# Reading an antibody interface on a GIY-YIG nuclease family protein

The covered surface of this GIY-YIG nuclease family protein comprised a partly hydrophobic helix, a short strand and several loops bearing histidines and charged residues. The binder was an antibody Fv. All structures and binding effects here were model predictions, and experiments might show otherwise.

Target: MSSYERIIGVAFRHEDKGVYSLLAPARHGQVLRLVIGCYPDDRDAAHKGEQGFITDRARFVTREEAREIVAWEMQRTTAVKLEHYPRLMNHSSHGFEPSHHATQIFSEDLW

Starting binder: VH: EVQLVESGGGLVKPGGSLKLSCAASGFTFKDYDMSWVRQTPEKRLELVAHIWKNGKDTYYPDTVKGRFTISRDNAKNTLYLQMSSLKSEDTAMYYCTRALQTYGTFAYWGQGTTLTVSS VL: DIVMTQSHKFMSTSVGDRVSITCKASQDVGEALAWYQQRPGQSPKLLIYSADFRYTGVPDRFTGSGSGTDFTFTISSVQAEDLAVYYCQQFRYYPLTFGGGTKLEIK

Predicted starting complex, target first:
């Protein structure tokens, strides 16, 4: 089993109906619109759950958990990091630091 | 029904200290991040402090960092704000807030408690 | 810190009118923007999250739009109860910051 885990897309875990996800480079707004479309009789569906990410181990993670996963991946080579998270290296002027505990991670940080 | 009830506001002289409390009910308190947001007399809204549900991670803007401490007691469903070295600029209505899940959109607000810092 | 600018502190309107309130972020915040209503004597109330999604109980006449730095909040047909101050707020970066507010007044 690999000791590394990769964030591969955006996700929403509905409180009752399971996990909805879209692969990168999708944004969370697209997942929320998908959820609304699945529940045309529930106009509140897009906030009856939690936004997060989907990993290559097929699990939902929160924005906070995803920050830790990306922080762990920062130990990998530059080529691997650029392949997985193109924008992470493109934000060097802003100094993104996945170990920053006060900041949630956004899809805009990764791709 | 989600309820947030702030208490502990009052009149304090500059340099003084005060502790605010927020009693929470109608939800599983330990599962949510919590914040204090203040509204100045000029009606500006400002984040004052944020505490993540893990109870260890906090955030303070520079205007209050080092002077204010947010804390939570999950057993009592209570949020706190300890304020010290108070300045006249800290005069505001202080709201206890709960974010929409784990991102910083404030879906629930208490009625607020007023702090006045005046000589 | 990201500065959120609402260029109009006051806007006058009449019941039934369409009104739009603008908000500009000093940096790209993607879709991470919310709109709040504060009626006189009340706490702020969330209306719109993630730029254009309505929160629970928010009537269809309230809409949000925009991304990046330029955002608009629209009331399609103003009602008497819409007399309030409206705030935008970004949540991409800490500190989370609010606009200065736009007070909607009835002529």
């Amino acid at each position: 089993m690999s000791s590394y885990e990769r964030i591969i897309g955006v996700a929403f875990r509905h409180e009752d109906k399971g996990v909805y996800s879209l692969l990168a480079p999708a944004r969370h707004g697209q997942v929320l619109r998908l959820v609304i479309g699945c529940y045309p009789d529930d106009r509140d569906a897009a906030h009856k759950g939690e936004q997060g990410f989907i990993t290559d181990r097929a699990r939902f993670v929160t924005r906070e958990e995803a920050r830790e996963i990306v922080a762990w991946e920062m130990q990998r080579t530059t080529a691997v990091k650029l392949e997985h998270y193109p924008r992470l290296m493109n934000h060097s002027s802003h100094g993104f630091e996945p170990s920053h505990h006060a900041t949630q991670i956004f899809s805009e940080d990764l791709w | 029904e989600v309820q947030l009830v702030e208490s502990g506001g009052g009149l304090v002289k500059p340099g003084g200290s005060l502790k605010l409390s927020c009693a929470a009910s109608g939800f599983t308190f330990k599962d949510y991040d919590m914040s204090w947001v203040r509204q100045t007399p000029e009606k500006r809204l400002e984040l004052v402090a944020h505490i993540w549900k893990n109870g260890k991670d906090t955030y303070y803007p520079d205007t209050v960092k080092g002077r204010f401490t947010i804390s939570r007691d999950n057993a009592k469903n209570t949020l706190y704000l300890q304020m010290s070295s108070l300045k006249s600029e800290d005069t505001a209505m202080y709201y206890c807030t709960r974010a929409l899940q784990t991102y910083g959109t404030f879906a629930y607000w208490g009625q607020g408690t007023t702090l006045t810092v005046s000589s | 810190d990201i500065v959120m600018t609402q260029s109009h502190k006051f806007m006058s309107t009449s019941v039934g009118d369409r009104v739009s309130i603008t908000c500009k972020a000093s940096q790209d915040v993607g879709e991470a923007l919310a709109w709040y209503q504060q009626r006189p004597g009340q706490s702020p109330k969330l209306l719109i999250y993630s730029a254009d999604f309505r929160y629970t109980g928010v009537p269809d006449r309230f809409t949000g739009s925009g991304s990046g730095t330029d955002f608009t909040f629209t009331i399609s047909s103003v009602q008497a109860e819409d007399l309030a101050v409206y705030y935008c707020q970004q949540f991409r970066y800490y500190p989370l910051t609010f606009g200065g507010g736009t007070k909607l007044e009835i002529k």

Numbering ran sequentially along each chain. Binder residues are marked VH or VL, and unmarked residues belong to the target. Each step mutated the reference, the best design so far.

## 1. VH Asp57Asn + VL Ala32Gln

VH Asp57 had no steady contact, and VL Ala32 grazed Phe106. The variant was predicted to be a better binder than the starting design and became the reference. VH Asn57 packed on Thr103 and VL Gln32 on Phe106, which VL Phe91 released. Either added contact could have helped.

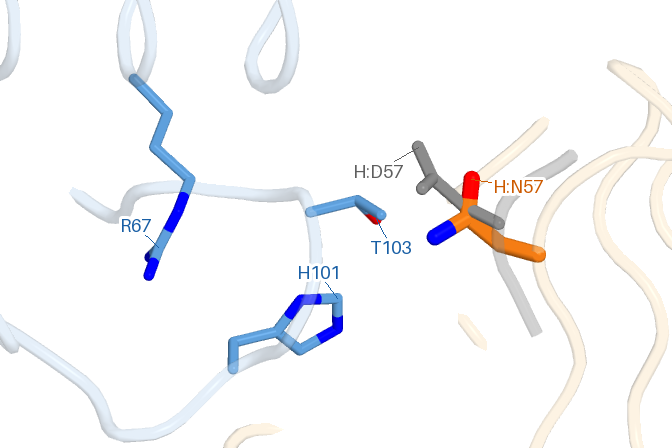
VH Asp57Asn near Arg67, His101 and Thr103, with the old side chain gray, the new orange and target residues blue. These views use one predicted model apiece and draw its polar contacts as dashes; some don't hold up in repeat predictions, and the text doesn't count them.

## 2. VH Lys53Ile + VL Thr56Ser

VH Lys53 brushed Glu50, while VL Thr56 packed on Asp44 and hydrogen-bonded to His47. The mutated sequence bound far more loosely in the model. No reliable pose emerged, leaving the cause unknown.

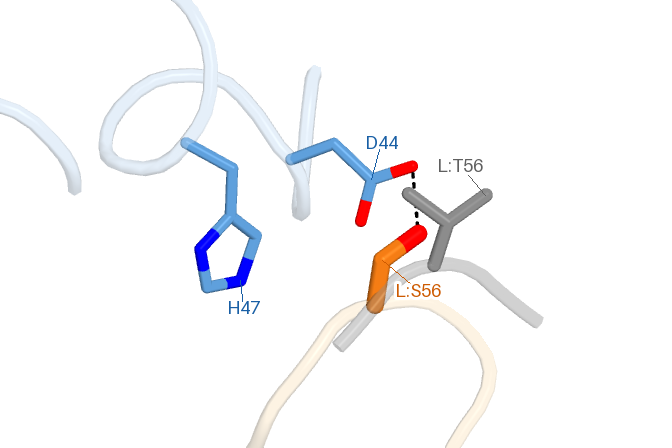
VL Thr56Ser beside Asp44 and His47.

## 3. VH Tyr103Thr + VL Gln32Glu

VH Tyr103 packed on Gln51 and hydrogen-bonded to its backbone; VL Gln32 lay against Phe106. This binder was expected to bind much less avidly than the reference. VH Thr103 made no steady contact, and VL Glu32 kept Phe106 but sat near Glu108. Lost packing and charge repulsion were both plausible causes.

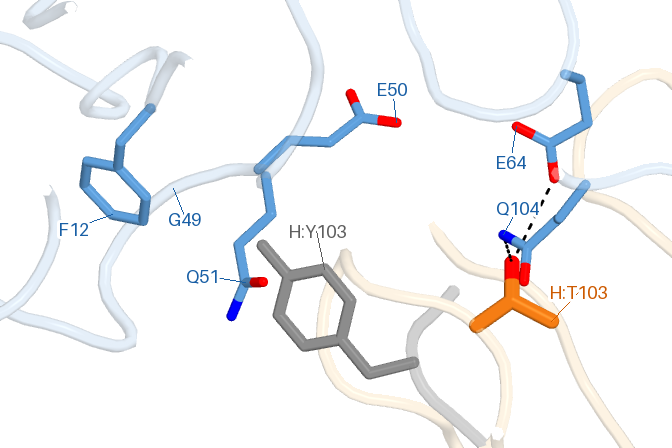
VH Tyr103Thr near Glu50, Gln51 and Gln104.

## 4. VL Phe53Trp + VL Thr56Ile

VL Phe53 nestled among Gly29, Leu32, Arg33, Ile36 and Ala46, and VL Thr56 contacted Asp44 and His47. The variant was computed to be a far worse binder. Its placement was uncertain, but tryptophan may have crowded the patch, and isoleucine lacked a hydroxyl for His47.

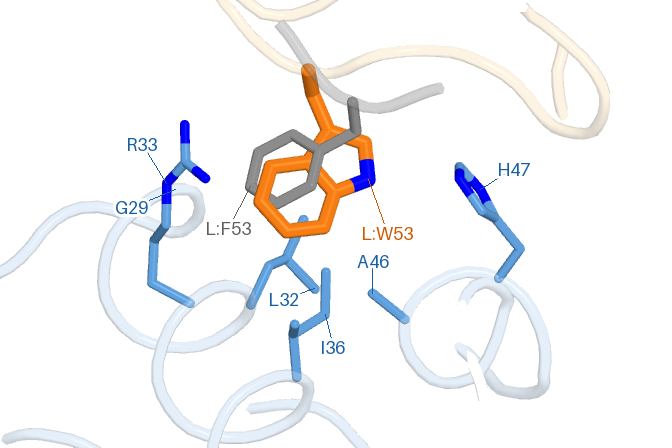
VL Phe53Trp among Gly29, Leu32, Arg33, Ile36 and Ala46.

## 5. VH Trp52Ile + VL Gln32Phe

VH Trp52 hydrogen-bonded to Thr103, and VL Gln32 touched Phe106. The new sequence was predicted to bind more loosely. VH Ile52 only skimmed Thr103, while VL Phe32 packed on Phe106 and Glu108. VL Glu31 lost its bond to the Gly29 backbone, so lost hydrogen bonds perhaps outweighed added packing.

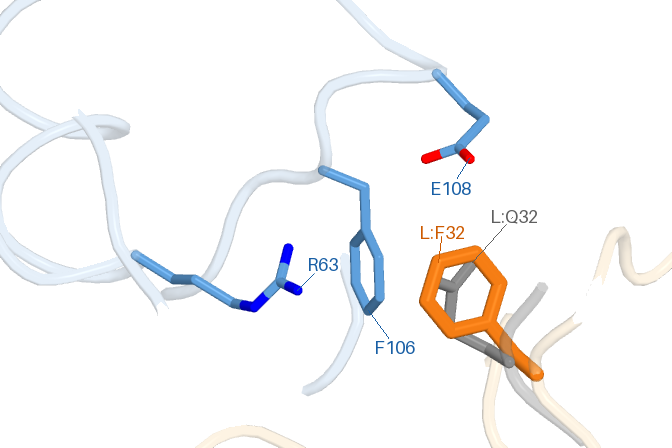
VL Gln32Phe beside Phe106 and Glu108.

## 6. VL Ser50Arg + VL Arg92Pro

VL Ser50 grazed Leu32 and Gln51; VL Arg92 packed on Phe106 and formed a salt bridge with Asp109. By the model, this binder should have bound far less avidly. It found no dependable pose. Proline could not keep the salt bridge, and arginine may have been too large for VL position 50.

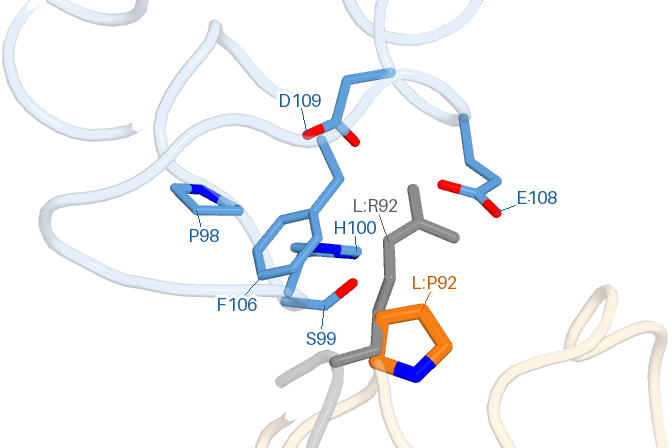
VL Arg92Pro near Phe106, Glu108 and Asp109.

## 7. VH Tyr103Phe + VL Tyr49Met

VH Tyr103 hydrogen-bonded to the Gln51 backbone, and VL Tyr49 to both the backbone and side chain of His47. The variant was a much worse predicted binder. VH Phe103 moved to His101, Gln104 and Phe106, while VL Met49 merely packed on His47. Removing both hydroxyls probably cost polar anchors.

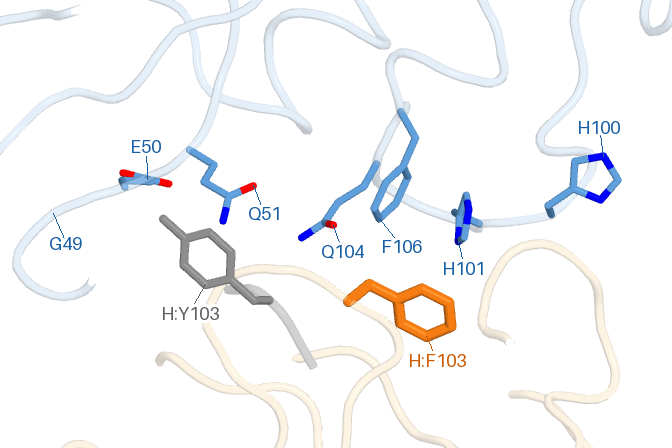
VH Tyr103Phe near Gln51, His101, Gln104 and Phe106.

## 8. VL Gln32Glu + VL Tyr55Phe

VL Gln32 rested on Phe106 and VL Tyr55 on His47. Modelled binding was far looser with these mutations. No trustworthy pose resulted, though glutamate near Glu108 was a suspect, as in step 3.

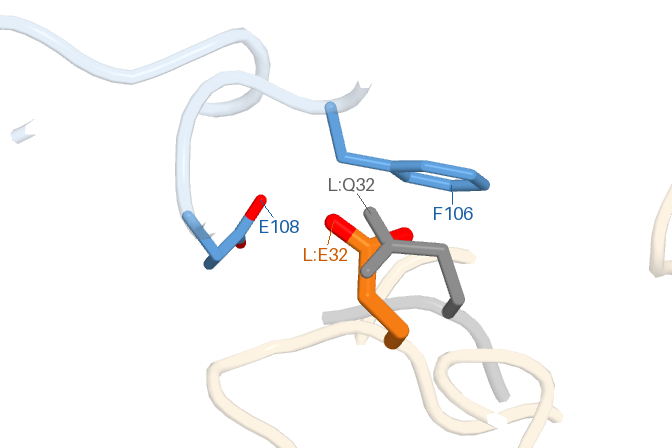
VL Gln32Glu beside Phe106 and Glu108.

## 9. VH Trp52Asn + VL Tyr55Arg

VH Trp52 bonded to Thr103, and VL Tyr55 packed on His47. This binder was expected to bind much less avidly. The pose shifted, both replacements only brushed those partners, and VH Leu100 left His47. The two aromatic rings may have helped seat the Fv.

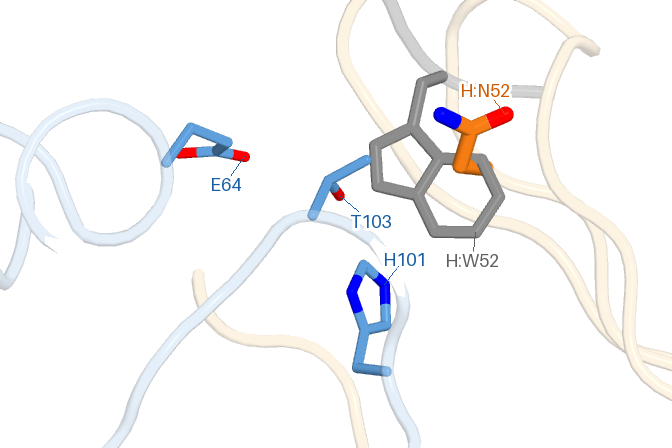
VH Trp52Asn near Glu64, His101 and Thr103.

## 10. VL Ser50Thr + VL Phe53His

VL Ser50 lightly touched Leu32 and Gln51, and VL Phe53 covered the patch around Leu32 and Ile36. The variant was predicted to be a far worse binder. Its pose was unresolved, but a smaller, polar ring plausibly suited that hydrophobic surface poorly.

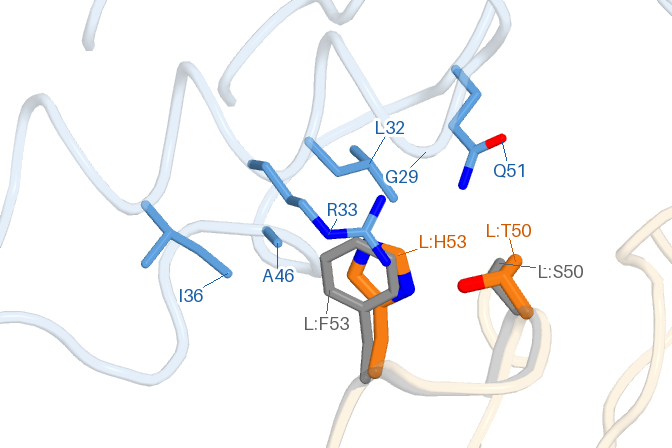
VL Phe53His and VL Ser50Thr, laid onto the earlier design's pose, near Leu32, Arg33, Ile36 and Gln51.

## 11. VL Ser50Leu + VL Tyr55Ser

VL Ser50 skimmed Leu32 and Gln51, while VL Tyr55 lay against His47. The sequence bound far more loosely in the prediction. In a shifted pose, VL Leu50 packed on Leu32 and Ile36, but VL Ser55 only grazed Arg43 and Asp44. Hydrogen bonds to Gly29, Thr103 and Gln104 disappeared, apparently outweighing the gains.

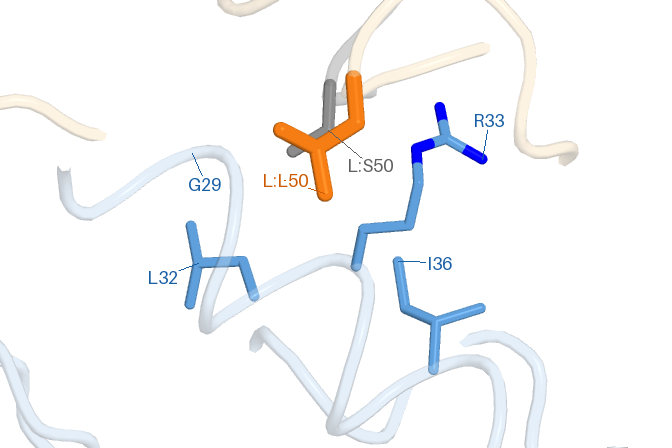
VL Ser50Leu near Leu32, Arg33 and Ile36, with the old binder laid onto the new pose.

## 12. VL Ser50Gln + VL Tyr55Leu

Again, VL Ser50 had slight contact with Leu32 and Gln51, and VL Tyr55 packed on His47. Computed avidity for the target fell far below the reference's. VL Gln50 hydrogen-bonded to Gln51, but VL Leu55 scarcely reached His47, with which VH Leu100, VL Tyr49 and VL Thr56 also lost interactions. A ring at VL position 55 perhaps supported this whole cluster.

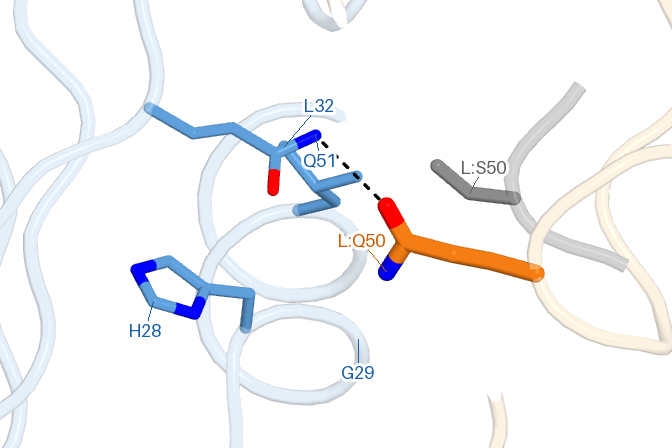
VL Ser50Gln near Leu32 and Gln51.

## 13. VL Gly30Asp + VL Tyr93Leu

VL Gly30 grazed Glu108, and VL Tyr93 packed on Ser99 and His100. The variant was modelled as a much worse binder. It could not be placed with confidence; another acid near Glu108 or the missing ring might have been responsible.

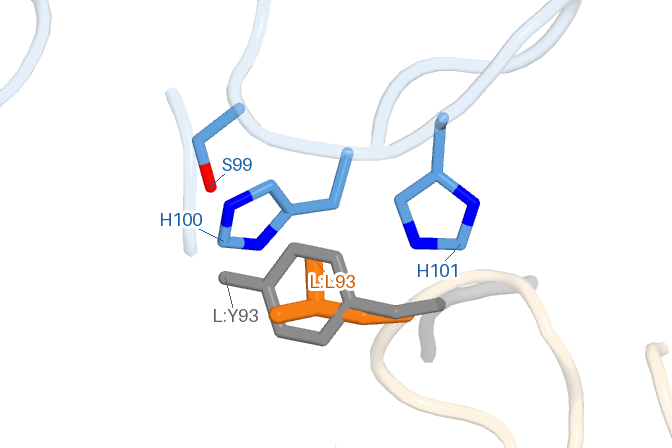
VL Tyr93Leu beside Ser99, His100 and His101.

## 14. VH Leu100Phe + VL Gly30Leu

VH Leu100 packed on His47, and VL Gly30 just reached Glu108. This sequence was predicted to bind far more loosely. VH Phe100 kept His47, and VL Leu30 packed on Arg87 and Glu108. However, VL Glu31 lost its Gly29 bond, VL Gln32 left Phe106, and VH Tyr103 stopped packing on Gln51, suggesting that added bulk displaced neighbours.

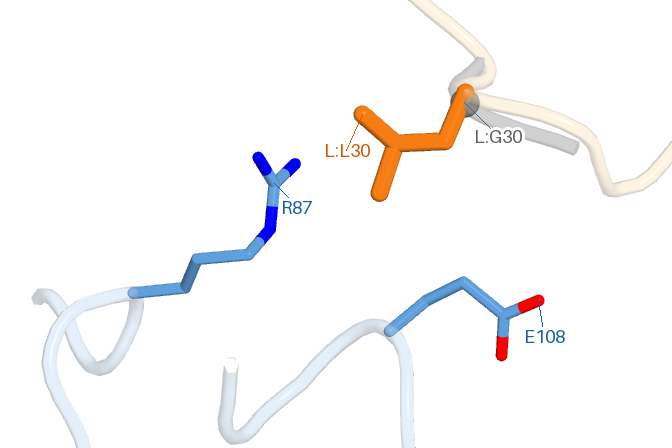
VL Gly30Leu near Arg87 and Glu108, with the old binder laid onto the new pose.

## 15. VL Glu31Met + VL Tyr55Lys

VL Glu31 hydrogen-bonded to the Gly29 backbone despite sitting near Glu108, and VL Tyr55 contacted His47. The binder was expected to bind far less avidly. No credible pose formed. Any relief of repulsion seemingly could not offset losing a hydrogen-bond acceptor and a ring.

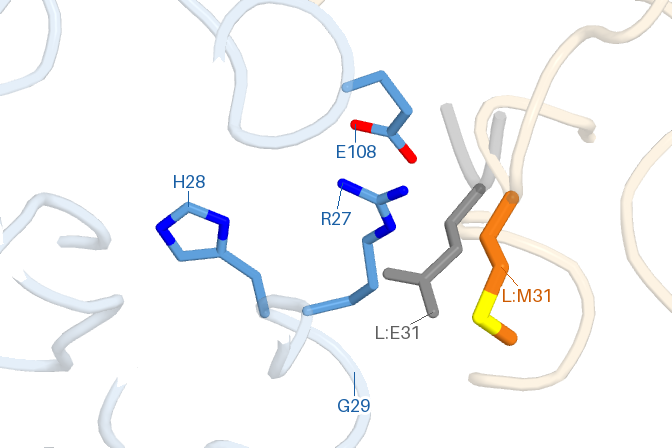
VL Glu31Met near Arg27, Gly29 and Glu108.

## 16. VH Thr102Leu + VL Gln32Gly

VH Thr102 made a backbone hydrogen bond to Gln104, and VL Gln32 packed on Phe106. The variant was a worse predicted binder than the reference. VH Leu102 only brushed Glu50, Arg63 and Gln104, and VL Gly32 had no steady contact. VL Phe91 returned to Phe106, apparently without compensating fully.

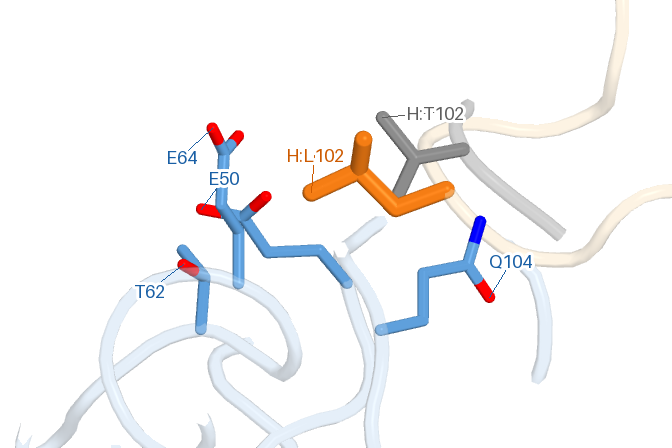
VH Thr102Leu near Glu50, Glu64 and Gln104.

## 17. VL Tyr55Phe + VL Tyr94Leu

VL Tyr55 packed on His47 and VL Tyr94 on His101. The sequence was predicted to bind more tightly and became the reference. VL Phe55 kept His47, while VL Leu94 reached both His101 and Ala102. VH Lys53 gained a salt bridge with Glu50, and VH Tyr103 packed on Gln104 as VH Thr102 lost its bond there. Neither mutation could be credited alone, but the hydroxyl of VL Tyr55 seemed dispensable, pointing to VL Gln32Glu as the likelier liability in step 8.

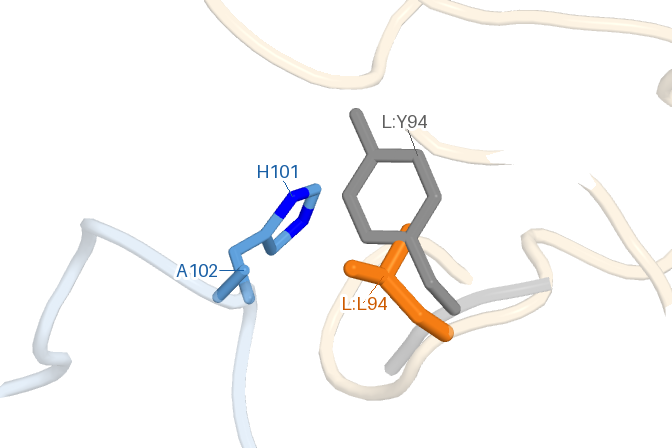
VL Tyr94Leu beside His101 and Ala102.

## The best design and the target's preferences

The best design carried VH Asp57Asn + VL Ala32Gln + VL Tyr55Phe + VL Tyr94Leu. It was predicted to bind better than the start, with moderate confidence in its interface.

Final binder: VH: EVQLVESGGGLVKPGGSLKLSCAASGFTFKDYDMSWVRQTPEKRLELVAHIWKNGKNTYYPDTVKGRFTISRDNAKNTLYLQMSSLKSEDTAMYYCTRALQTYGTFAYWGQGTTLTVSS VL: DIVMTQSHKFMSTSVGDRVSITCKASQDVGEQLAWYQQRPGQSPKLLIYSADFRFTGVPDRFTGSGSGTDFTFTISSVQAEDLAVYYCQQFRYLPLTFGGGTKLEIK

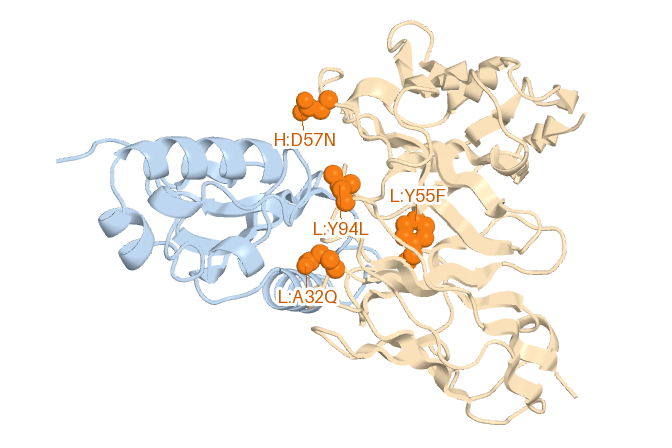
The final complex, with the target pale blue, the binder pale orange and side chains differing from the start as orange spheres.

Because mutations came in pairs, preferences at single positions remained inferences. The predictions favored surrounding His47 with an aromatic ring at VL 55, hydrogen bonds from VL Tyr49 and VL Thr56, and packing from VH Leu100. The Leu32 and Ile36 patch suited VL Phe53, with a small serine at VL 50. Along the loop from His100 to Phe106, they favored aromatics at VH 52, VH 103 and VL 93, neutral amides at VH 57 and VL 32, and leucine at VL 94.

Salt bridges joined VL Asp52 to Arg33, VL Asp60 to Arg43, VL Arg92 to Asp109 and VH Lys53 to Glu50, while VL Glu31 held the Gly29 backbone. The predictions argued against further acids near Glu108, bulk at VL 30 or VL 50, non-aromatic residues at VL 55, and trading established hydrogen bonds for extra packing around His47 or Gly29.